# Editing a minibinder against adenylate kinase

Target, adenylate kinase: MGRRLLILGPPGAGKGTQATVLCRAIGIPHISTGEMLRDHVARETALGRRAREIMESGDLVPDEIVIGMVEERIGQPDAACGFLLDGFPRTRAQAEALDEVLGDEGLDAVIVVEVAEDELVERILKRGRSDDTEEAVRNRLTVYHSQTAPLIEFYLGRGLVRSVDGVGAIEEVLARIVGVLGA

Starting binder: MTGDEFFADEEKQERLFEKMAALFIAGGDKEARREAQREHLAYIRSLVPDDALAPEIGISAQEALFVARDFGVQDGIDFFKDEVYRAFGED

The predicted pose of the binder on its target:
């Protein structure tokens, strides 16, 4: 199994923790949109200066800048044996644009961290404000699934989706992730 | 500075983020949206004396707006708070 990976998961699923431990375990860089933006801004690259100007004017950084950052990042030596994308793509349009940059190789797998809705609701209510309701939290999860469905369908149609139960100790979930990547 | 000090006026932090998120999600008046984002960044800069840290928190706010768009304003708020505490080393 190649190691050009994307990780997806709803709020409260522990996606970030699992991304970190997975990347450490299999020796690939964790590539997040925030880390790329911060790095480019700190290094004052052409993309970083452009992104900073856009953010300071009160706009969101457009996809073409983020894709340019991903292209530069995956071309670095530490990404030659693979990488894990986190936070981008988030839409089908972004996934299509990313595939153009990745070329014929594309991604090798899309890891979908799944947590039962009742478990996510419990986690979110426990962390959330006292005025959060179960109904409000369930509506937020419905929005997540609705917004993510076209992205998942895109990768599912390519045979890339690997779903993993995200409930359990960090090591148990990591073992499940490694297991689906090995298969 | 600590995350608790950054969020000492939690109501103002949430109000500014909610204003940005609501305008961003609605997709409406671009100038109103830009003004709300500039106002939030100015507030971050007023609290954070370290010039390197203020841009990092601003980037975290942008990621939180995407979370708010995709999952709702409260998820965006929760995400932003988590990111700020990490920026101050308070995982």
């Amino acid at each position: 199994m190649g190691r050009r990976l994307l990780i997806l998961g709803p709020p409260g699923a522990g996606k970030g923790t699992q991304a970190t431990v997975l990347c450490r375990a299999i020796g690939i860089p964790h590539i997040s949109t925030g880390e790329m933006l911060r790095d480019h801004v700190a290094r004052e690259t052409a993309l970083g200066r452009r992104a900073r100007e856009i953010m300071e004017s009160g706009d969101l950084v457009p996809d073409e800048i983020v894709i340019g950052m991903v292209e530069e990042r995956i071309g670095q030596p530490d990404a030659a044996c693979g990488f894990l994308l986190d936070g981008f793509p988030r839409t089908r349009a972004q996934a299509e644009a990313l595939d153009e940059v990745l070329g014929d190789e594309g991604l090798d797998a899309v890891i979908v961290v799944e947590v039962a809705e009742d478990e996510l609701v419990e986690r979110i209510l426990k962390r959330g404000r006292s005025d959060d309701t179960e109904e409000a939290v369930r509506n937020r999860l419905t929005v997540y699934h609705s917004q993510t469905a076209p992205l998942i369908e895109f990768y599912l149609g390519r045979g890339l989706v690997r779903s993993v139960d995200g409930v359990g100790a960090i090591e148990e979930v990591l073992a499940r992730i490694v297991g689906v990547l090995g298969a | 500075m600590t995350g608790d000090e950054f969020f000492a006026d939690e109501e103002k932090q949430e109000r500014l983020f909610e204003k940005m998120a609501a305008l961003f999600i609605a997709g409406g008046d671009k100038e109103a949206r830009r003004e709300a984002q500039r106002e939030h960044l100015a507030y971050i800069r007023s609290l954070v004396p370290d010039d390197a840290l203020a841009p990092e928190i601003g980037i975290s706010a942008q990621e939180a707006l995407f979370v708010a768009r995709d999952f709702g304003v409260q998820d965006g708020i929760d995400f932003f708070k988590d990111e700020v505490y990490r920026a101050f080393g308070e995982d």

Every structure and effect described here comes from computer prediction, not from measurement.

## Alanine in place of Leu41, leucine in place of Glu63, isoleucine in place of Phe71

Does this variant gain or lose predicted affinity against the reference, the best design so far, which for now is the starting binder?

Prediction: It loses a great deal.

In the reference, binder Leu41 grazes target Glu56, binder Glu63 lies against target Thr33 and Gly34, and binder Phe71 rests on target Pro11 and Tyr144. The variant cannot be placed reliably on the target, and no single edit can be blamed.

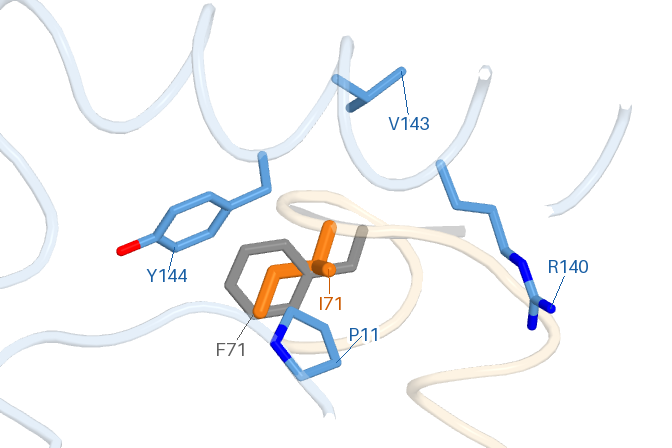
Isoleucine in place of Phe71 near target Pro11 and Tyr144, with the old side chain gray, the new one orange and target residues blue. Dashes in these pictures mark polar contacts in a single prediction; only those that persist from model to model count as bonds in the text.

## Histidine in place of Phe24, phenylalanine in place of Glu56, threonine in place of Glu63

Are these edits likely to reinforce the modelled interaction?

Prediction: No, they likely undermine it severely.

Binder Phe24 originally meets target Leu60, binder Glu56 meets target Arg38, and binder Glu63 meets target Thr33 and Gly34. No dependable complex emerges afterward. Lost hydrophobic packing or lost negative charge could each contribute.

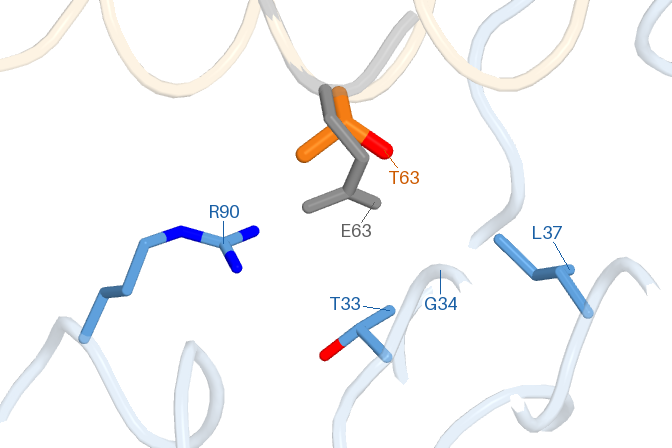
Threonine in place of Glu63, near target Thr33, Gly34 and Arg90.

## Tryptophan in place of Glu83

True or false: tryptophan in place of binder Glu83 would boost predicted affinity.

Prediction: False; affinity goes down sharply.

Glu83, in helix 5, only brushes target Arg38, yet the variant has no convincing bound position. So light a contact does not explain the drop, though an acid may suit the arginine-rich surroundings better than a bulky ring.

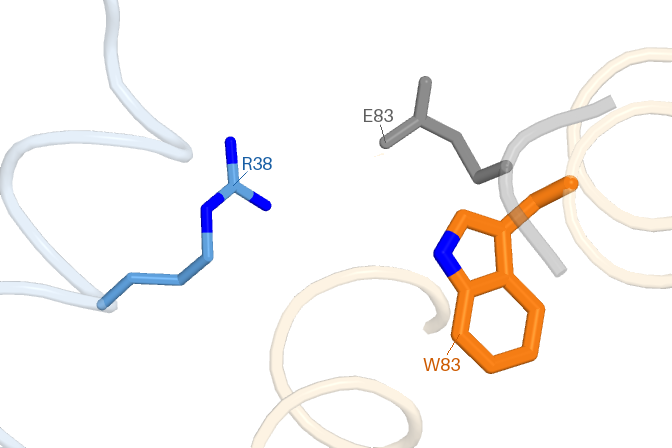
Tryptophan in place of Glu83, beside target Arg38.

## Aspartate in place of Glu10, asparagine in place of Arg33, tryptophan in place of Arg34

Would this variant be expected to bind better or worse than the reference?

Prediction: Far worse than the reference.

Binder Glu10 has no stable partner, and binder Arg33 skims target Gly58. Binder Arg34 lies along target Gly58 and forms a salt bridge with target Asp59. Its replacement is a natural suspect, but the edits come together and the new contacts are uncertain.

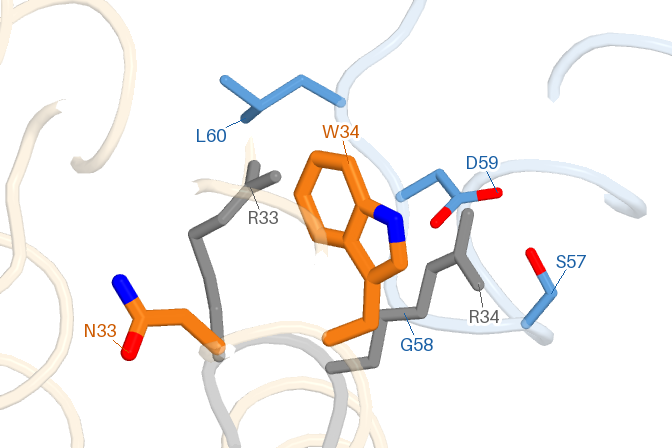
Tryptophan in place of Arg34 and asparagine in place of Arg33, near target Gly58 and Asp59.

## Glutamate in place of Leu65

Glutamate in place of binder Leu65: good idea or bad idea for predicted binding?

Prediction: Bad idea; binding drops steeply.

Leu65, in helix 4, makes only glancing contact with target Leu60, and the variant finds no clear placement. A charge may be costly beside that hydrophobic residue, or it may disturb the binder's own packing.

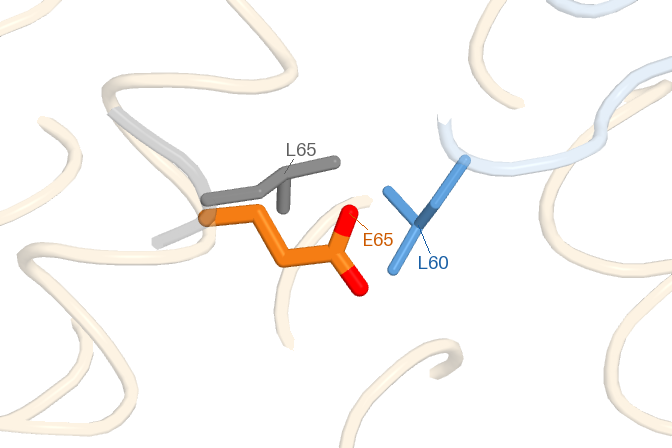
Glutamate in place of Leu65, beside target Leu60.

## Methionine in place of Phe71

Does the binder gain or lose modelled affinity with methionine in place of Phe71?

Prediction: It loses heavily.

The binder's ring sits against target Pro11 and Tyr144, and changing it alone leaves the complex uncertain. Methionine is also hydrophobic, so the size and flat shape of phenylalanine probably matter. The earlier isoleucine variant is consistent with that reading.

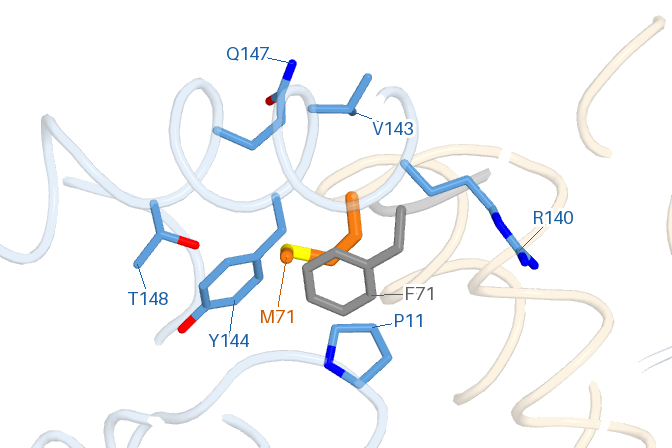
Methionine in place of Phe71, near target Pro11, Val143 and Tyr144.

## Serine in place of Arg34

Is serine in place of binder Arg34 likely to reinforce the computed interaction?

Prediction: No, it is likely much weakened.

Arginine reaches from helix 3 to target Gly58 and Asp59, pairing with the latter's charge. The variant yields no trustworthy arrangement, but serine is plausibly too short to keep hold of this target loop.

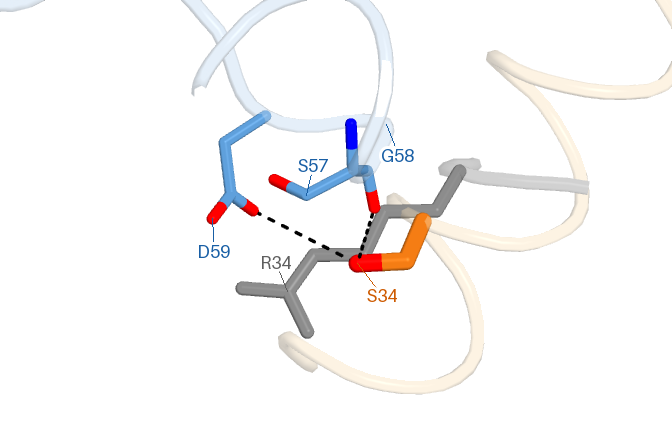
Serine in place of Arg34, near target Ser57, Gly58 and Asp59.

## Glutamate in place of Phe66, histidine in place of Phe71, glutamate in place of Gln74

True or false: these edits would raise the binder's expected affinity.

Prediction: False; affinity falls a long way.

In the reference, binder Phe66 touches target Leu60 and Arg90, binder Phe71 touches target Pro11 and Tyr144, and binder Gln74 touches target Arg129 and Arg140. Acids near arginines look attractive, but no reliable complex results. Giving up both phenylalanines may outweigh any charge pairing.

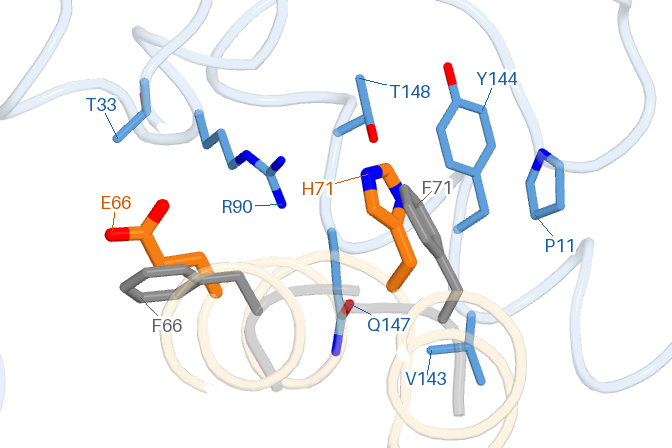
Histidine in place of Phe71 and glutamate in place of Phe66, near target Pro11, Arg90 and Tyr144.

## Leucine in place of Pro55

With leucine in place of Pro55, would the binder be predicted to bind better or worse?

Prediction: Far better, and this variant becomes the reference.

Proline, early in helix 4, has no lasting target contact, whereas leucine nestles against target Val41, Arg52 and Met55. It probably fills a hydrophobic patch that proline cannot reach. The binder also shifts: its Leu41 meets target Met55, and its Arg38 and Arg45 lean on target Glu56, while contacts such as binder Phe71 with target Pro11 disappear.

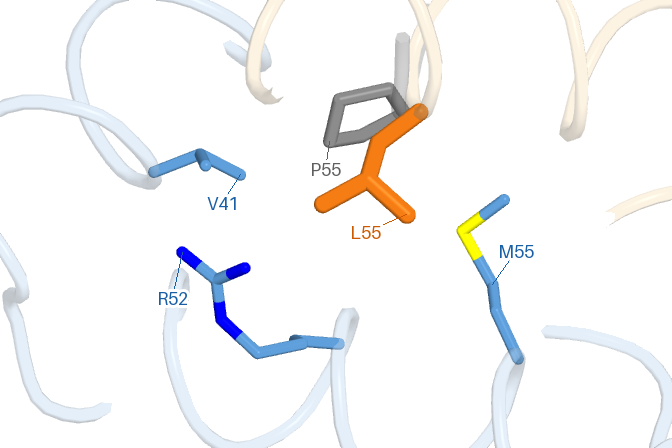
Leucine in place of Pro55, near target Val41, Arg52 and Met55.

## Serine in place of Phe79

How about serine in place of binder Phe79: good or bad for modelled binding?

Prediction: Bad; binding drops a lot.

Phe79, in helix 5, only just reaches target Arg90 and Gln147, and the serine variant has no well-defined bound position. Those faint contacts hardly explain the loss. The ring may instead support the binder's own fold.

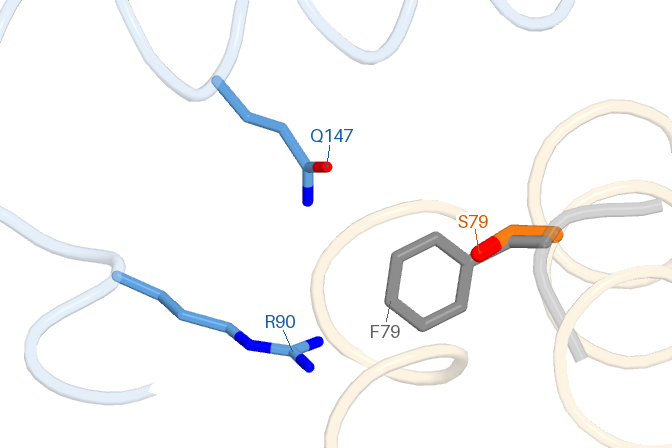
Serine in place of Phe79, near target Arg90 and Gln147.

## Histidine in place of Arg34, threonine in place of Gln37, histidine in place of Arg45

Does this variant gain or lose computed affinity?

Prediction: Neither; affinity is about unchanged, and the reference stays.

Binder His34 gives up the salt bridge to target Asp59 but still lies against it and Gly58. Binder Thr37 keeps glutamine's contact with target Gly58, while binder His45 loses arginine's bridge to target Glu56 and its potentially repulsive approach to target Arg52. The binder shifts, and its Gln62 gains a hydrogen bond to the backbone of target Asp59. Gains may offset losses, and histidine may retain a reach at position 34 that serine lacks.

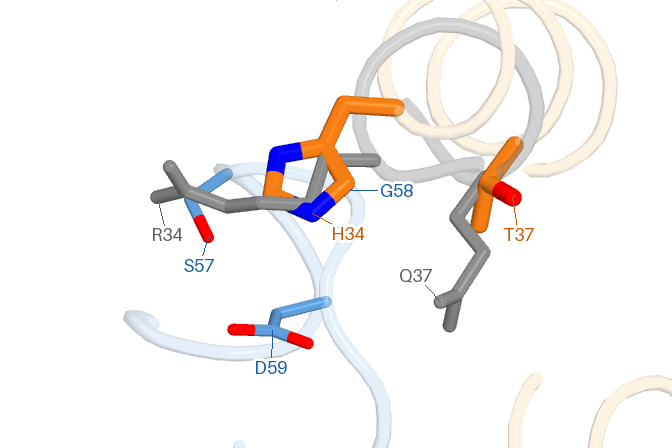
Histidine in place of Arg34 and threonine in place of Gln37, near target Gly58 and Asp59.

## Valine in place of Gln62

Is the predicted interaction likely to be reinforced by valine in place of binder Gln62?

Prediction: No, it is likely undermined badly.

Glutamine touches target Leu60 and Val61 and hydrogen-bonds to the Val61 backbone. Valine keeps only the Leu60 contact. Its short, nonpolar side chain cannot make that hydrogen bond, which probably accounts for much of the loss.

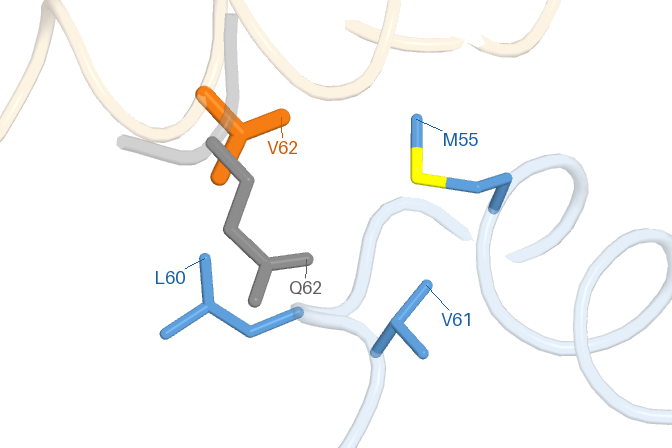
Valine in place of Gln62, near target Met55, Leu60 and Val61.

## Threonine in place of Arg38, methionine in place of Gln62, aspartate in place of Glu90

True or false: this combination would boost modelled affinity.

Prediction: False; affinity goes far down.

Binder Arg38 and Gln62 hydrogen-bond to the target backbone at Ser57 and Val61 respectively, while binder Glu90 grazes target Arg129. The variant cannot be positioned with confidence. Methionine lacks glutamine's amide, which fits the valine result, but the other edits may share the blame.

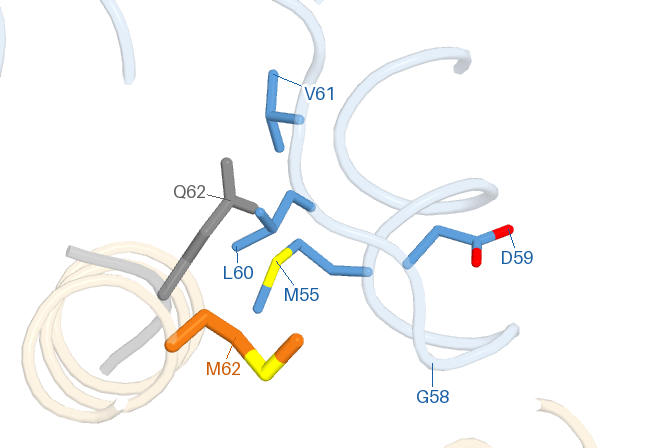
Methionine in place of Gln62, near target Asp59, Leu60 and Val61.

## Asparagine in place of Glu56

Would asparagine in place of binder Glu56 make predicted binding better or worse?

Prediction: Much worse than the reference.

This helix 4 glutamate rests against target Gly34 and forms a salt bridge with target Arg38. The variant's contacts are uncertain, but asparagine is shorter and neutral, so the missing charge pair is a likely cause.

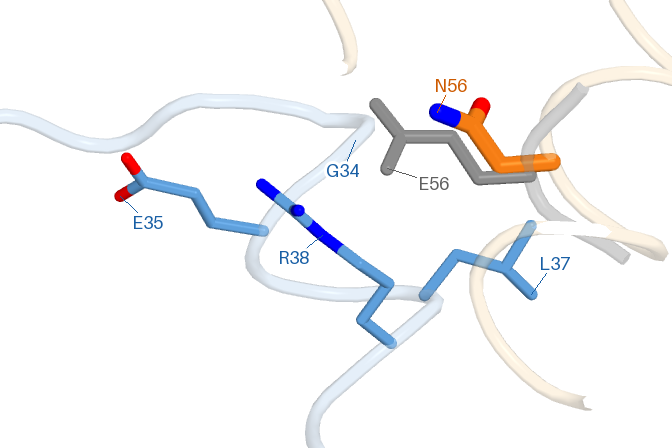
Asparagine in place of binder Glu56, near target Gly34 and Arg38.

## Alanine in place of Leu55

Alanine in place of binder Leu55: good idea or bad idea for expected binding?

Prediction: Bad idea; binding falls sharply.

Alanine still touches target Arg52 but no longer reaches target Val41 or Met55, and the binder shifts. Together with the proline comparison, this suggests that leucine helps through its hydrophobic bulk, and that simply removing proline is not enough.

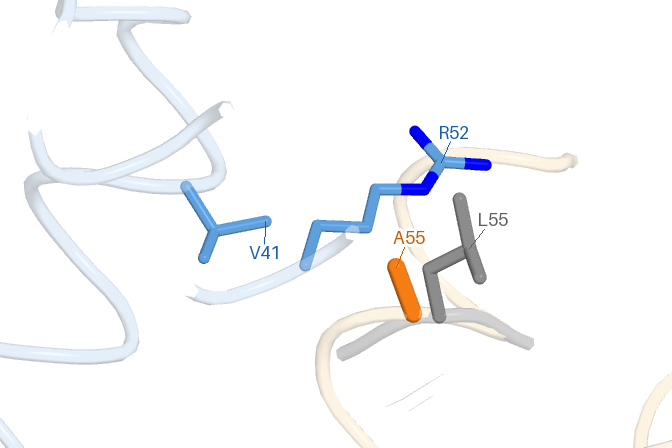
Alanine in place of Leu55, near target Val41 and Arg52.

## Tyrosine in place of Ile59

Does the binder gain or lose predicted affinity with tyrosine in place of Ile59?

Prediction: It gains affinity, and Tyr59 joins Leu55 in the reference.

Isoleucine, in helix 4, contacts target Leu37, Met55 and Val61. Tyrosine keeps Leu37 and Val61 and trades Met55 for target Val66. The longer aromatic side chain may fill this hydrophobic patch more completely. Elsewhere, binder Gln37 gains a hydrogen bond to the backbone of target Asp59, and binder Ala52 meets target Ala42.

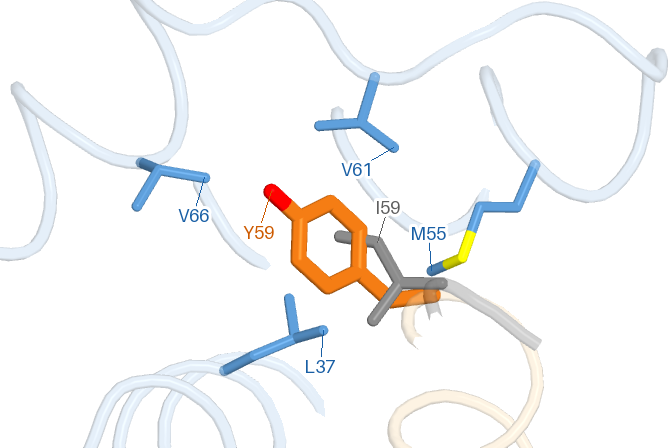
Tyrosine in place of Ile59, near target Leu37, Met55, Val61 and Val66.

## Histidine in place of Asp91

Is histidine in place of binder Asp91 likely to reinforce the modelled interaction?

Prediction: No, it likely undermines it.

Aspartate, at the binder's tail, touches target Gly16 and hydrogen-bonds to its backbone, whereas histidine finds no consistent partner. A small acid may suit that backbone better, although other contacts also change, with binder Tyr59 leaving target Val66.

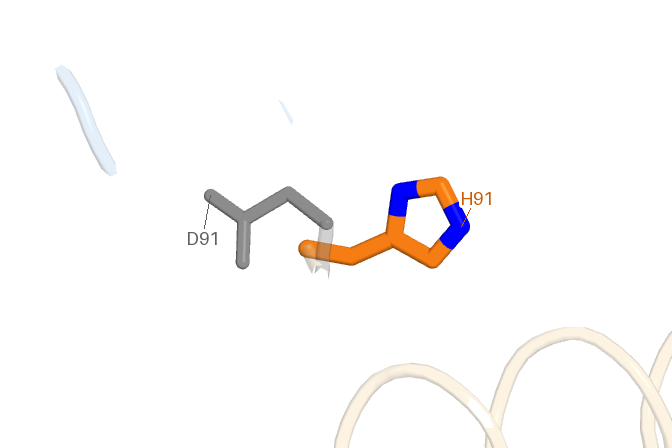
Histidine in place of Asp91, with no target residue close enough to be drawn.

## Phenylalanine in place of Arg33, tryptophan in place of Gln37, alanine in place of Asp75

True or false: these edits would boost the binder's computed affinity.

Prediction: True, affinity goes up, and all three edits are carried forward.

Binder Phe33 exchanges arginine's hydrogen bond to the target Gly58 backbone for contact with target Leu60. Binder Trp37 gives up glutamine's bond to the target Asp59 backbone, but covers target Met55, Gly58 and Leu60 and hydrogen-bonds to the Met55 backbone. Binder Ala75 touches target Val143, as aspartate does. Binder Phe24 also meets target Leu60, so aromatic packing around that leucine may explain the gain, though no edit can be credited alone.

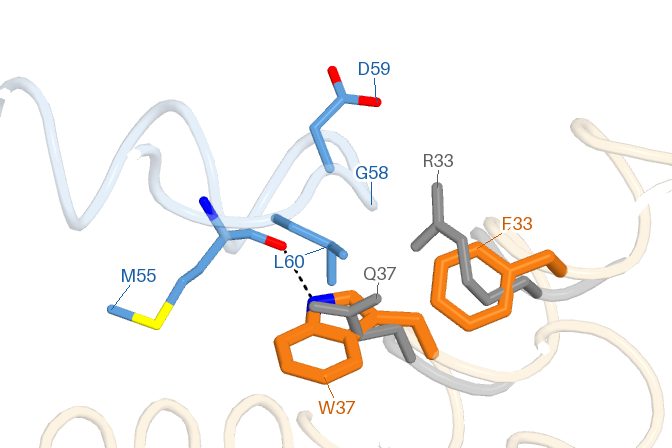
Tryptophan in place of Gln37 and phenylalanine in place of Arg33, near target Met55, Gly58 and Leu60.

## What this target wants from a binder

The best predicted design carries Phe33, Trp37, Leu55, Tyr59 and Ala75, and is expected to bind far better than the start.

Its sequence: MTGDEFFADEEKQERLFEKMAALFIAGGDKEAFREAWREHLAYIRSLVPDDALALEIGYSAQEALFVARDFGVQAGIDFFKDEVYRAFGED

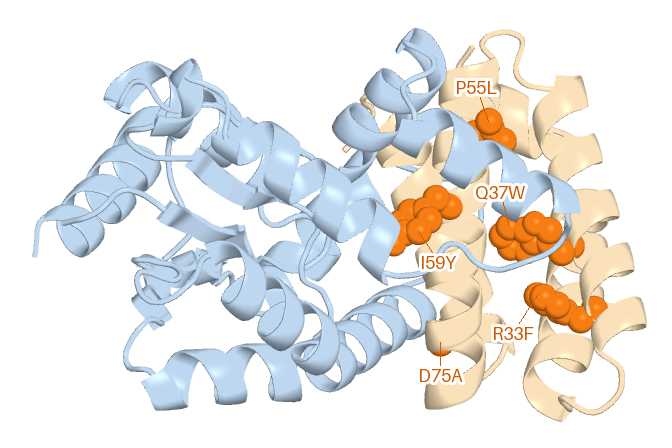
The whole final complex, with the target pale blue, the binder pale orange and side chains that differ from the start as orange spheres.

The predictions favor an interface built around binder helix 4. Position 55 wants a sizeable hydrophobic side chain such as leucine against target Val41 and Met55, and position 59 does better with tyrosine among target Leu37, Val61 and Val66. Polar partners matter alongside them: an acid at binder position 56 for target Arg38, and glutamine at binder position 62 for the target Val61 backbone.

On helix 3, the predictions favor aromatic residues at binder positions 33 and 37 around target Leu60, at least in combination with binder Ala75. Binder position 34 appears to need reach toward target Gly58 and Asp59. Arginine provides it, and histidine is tolerated in one combination.

The predictions also favor keeping binder Leu65, Phe71, Phe79, Glu83 and Asp91. They argue against small side chains at binder positions 34 and 55, against removing the charge at 56 or the amide at 62, and against assuming that a residue is free to change because it touches the target only lightly.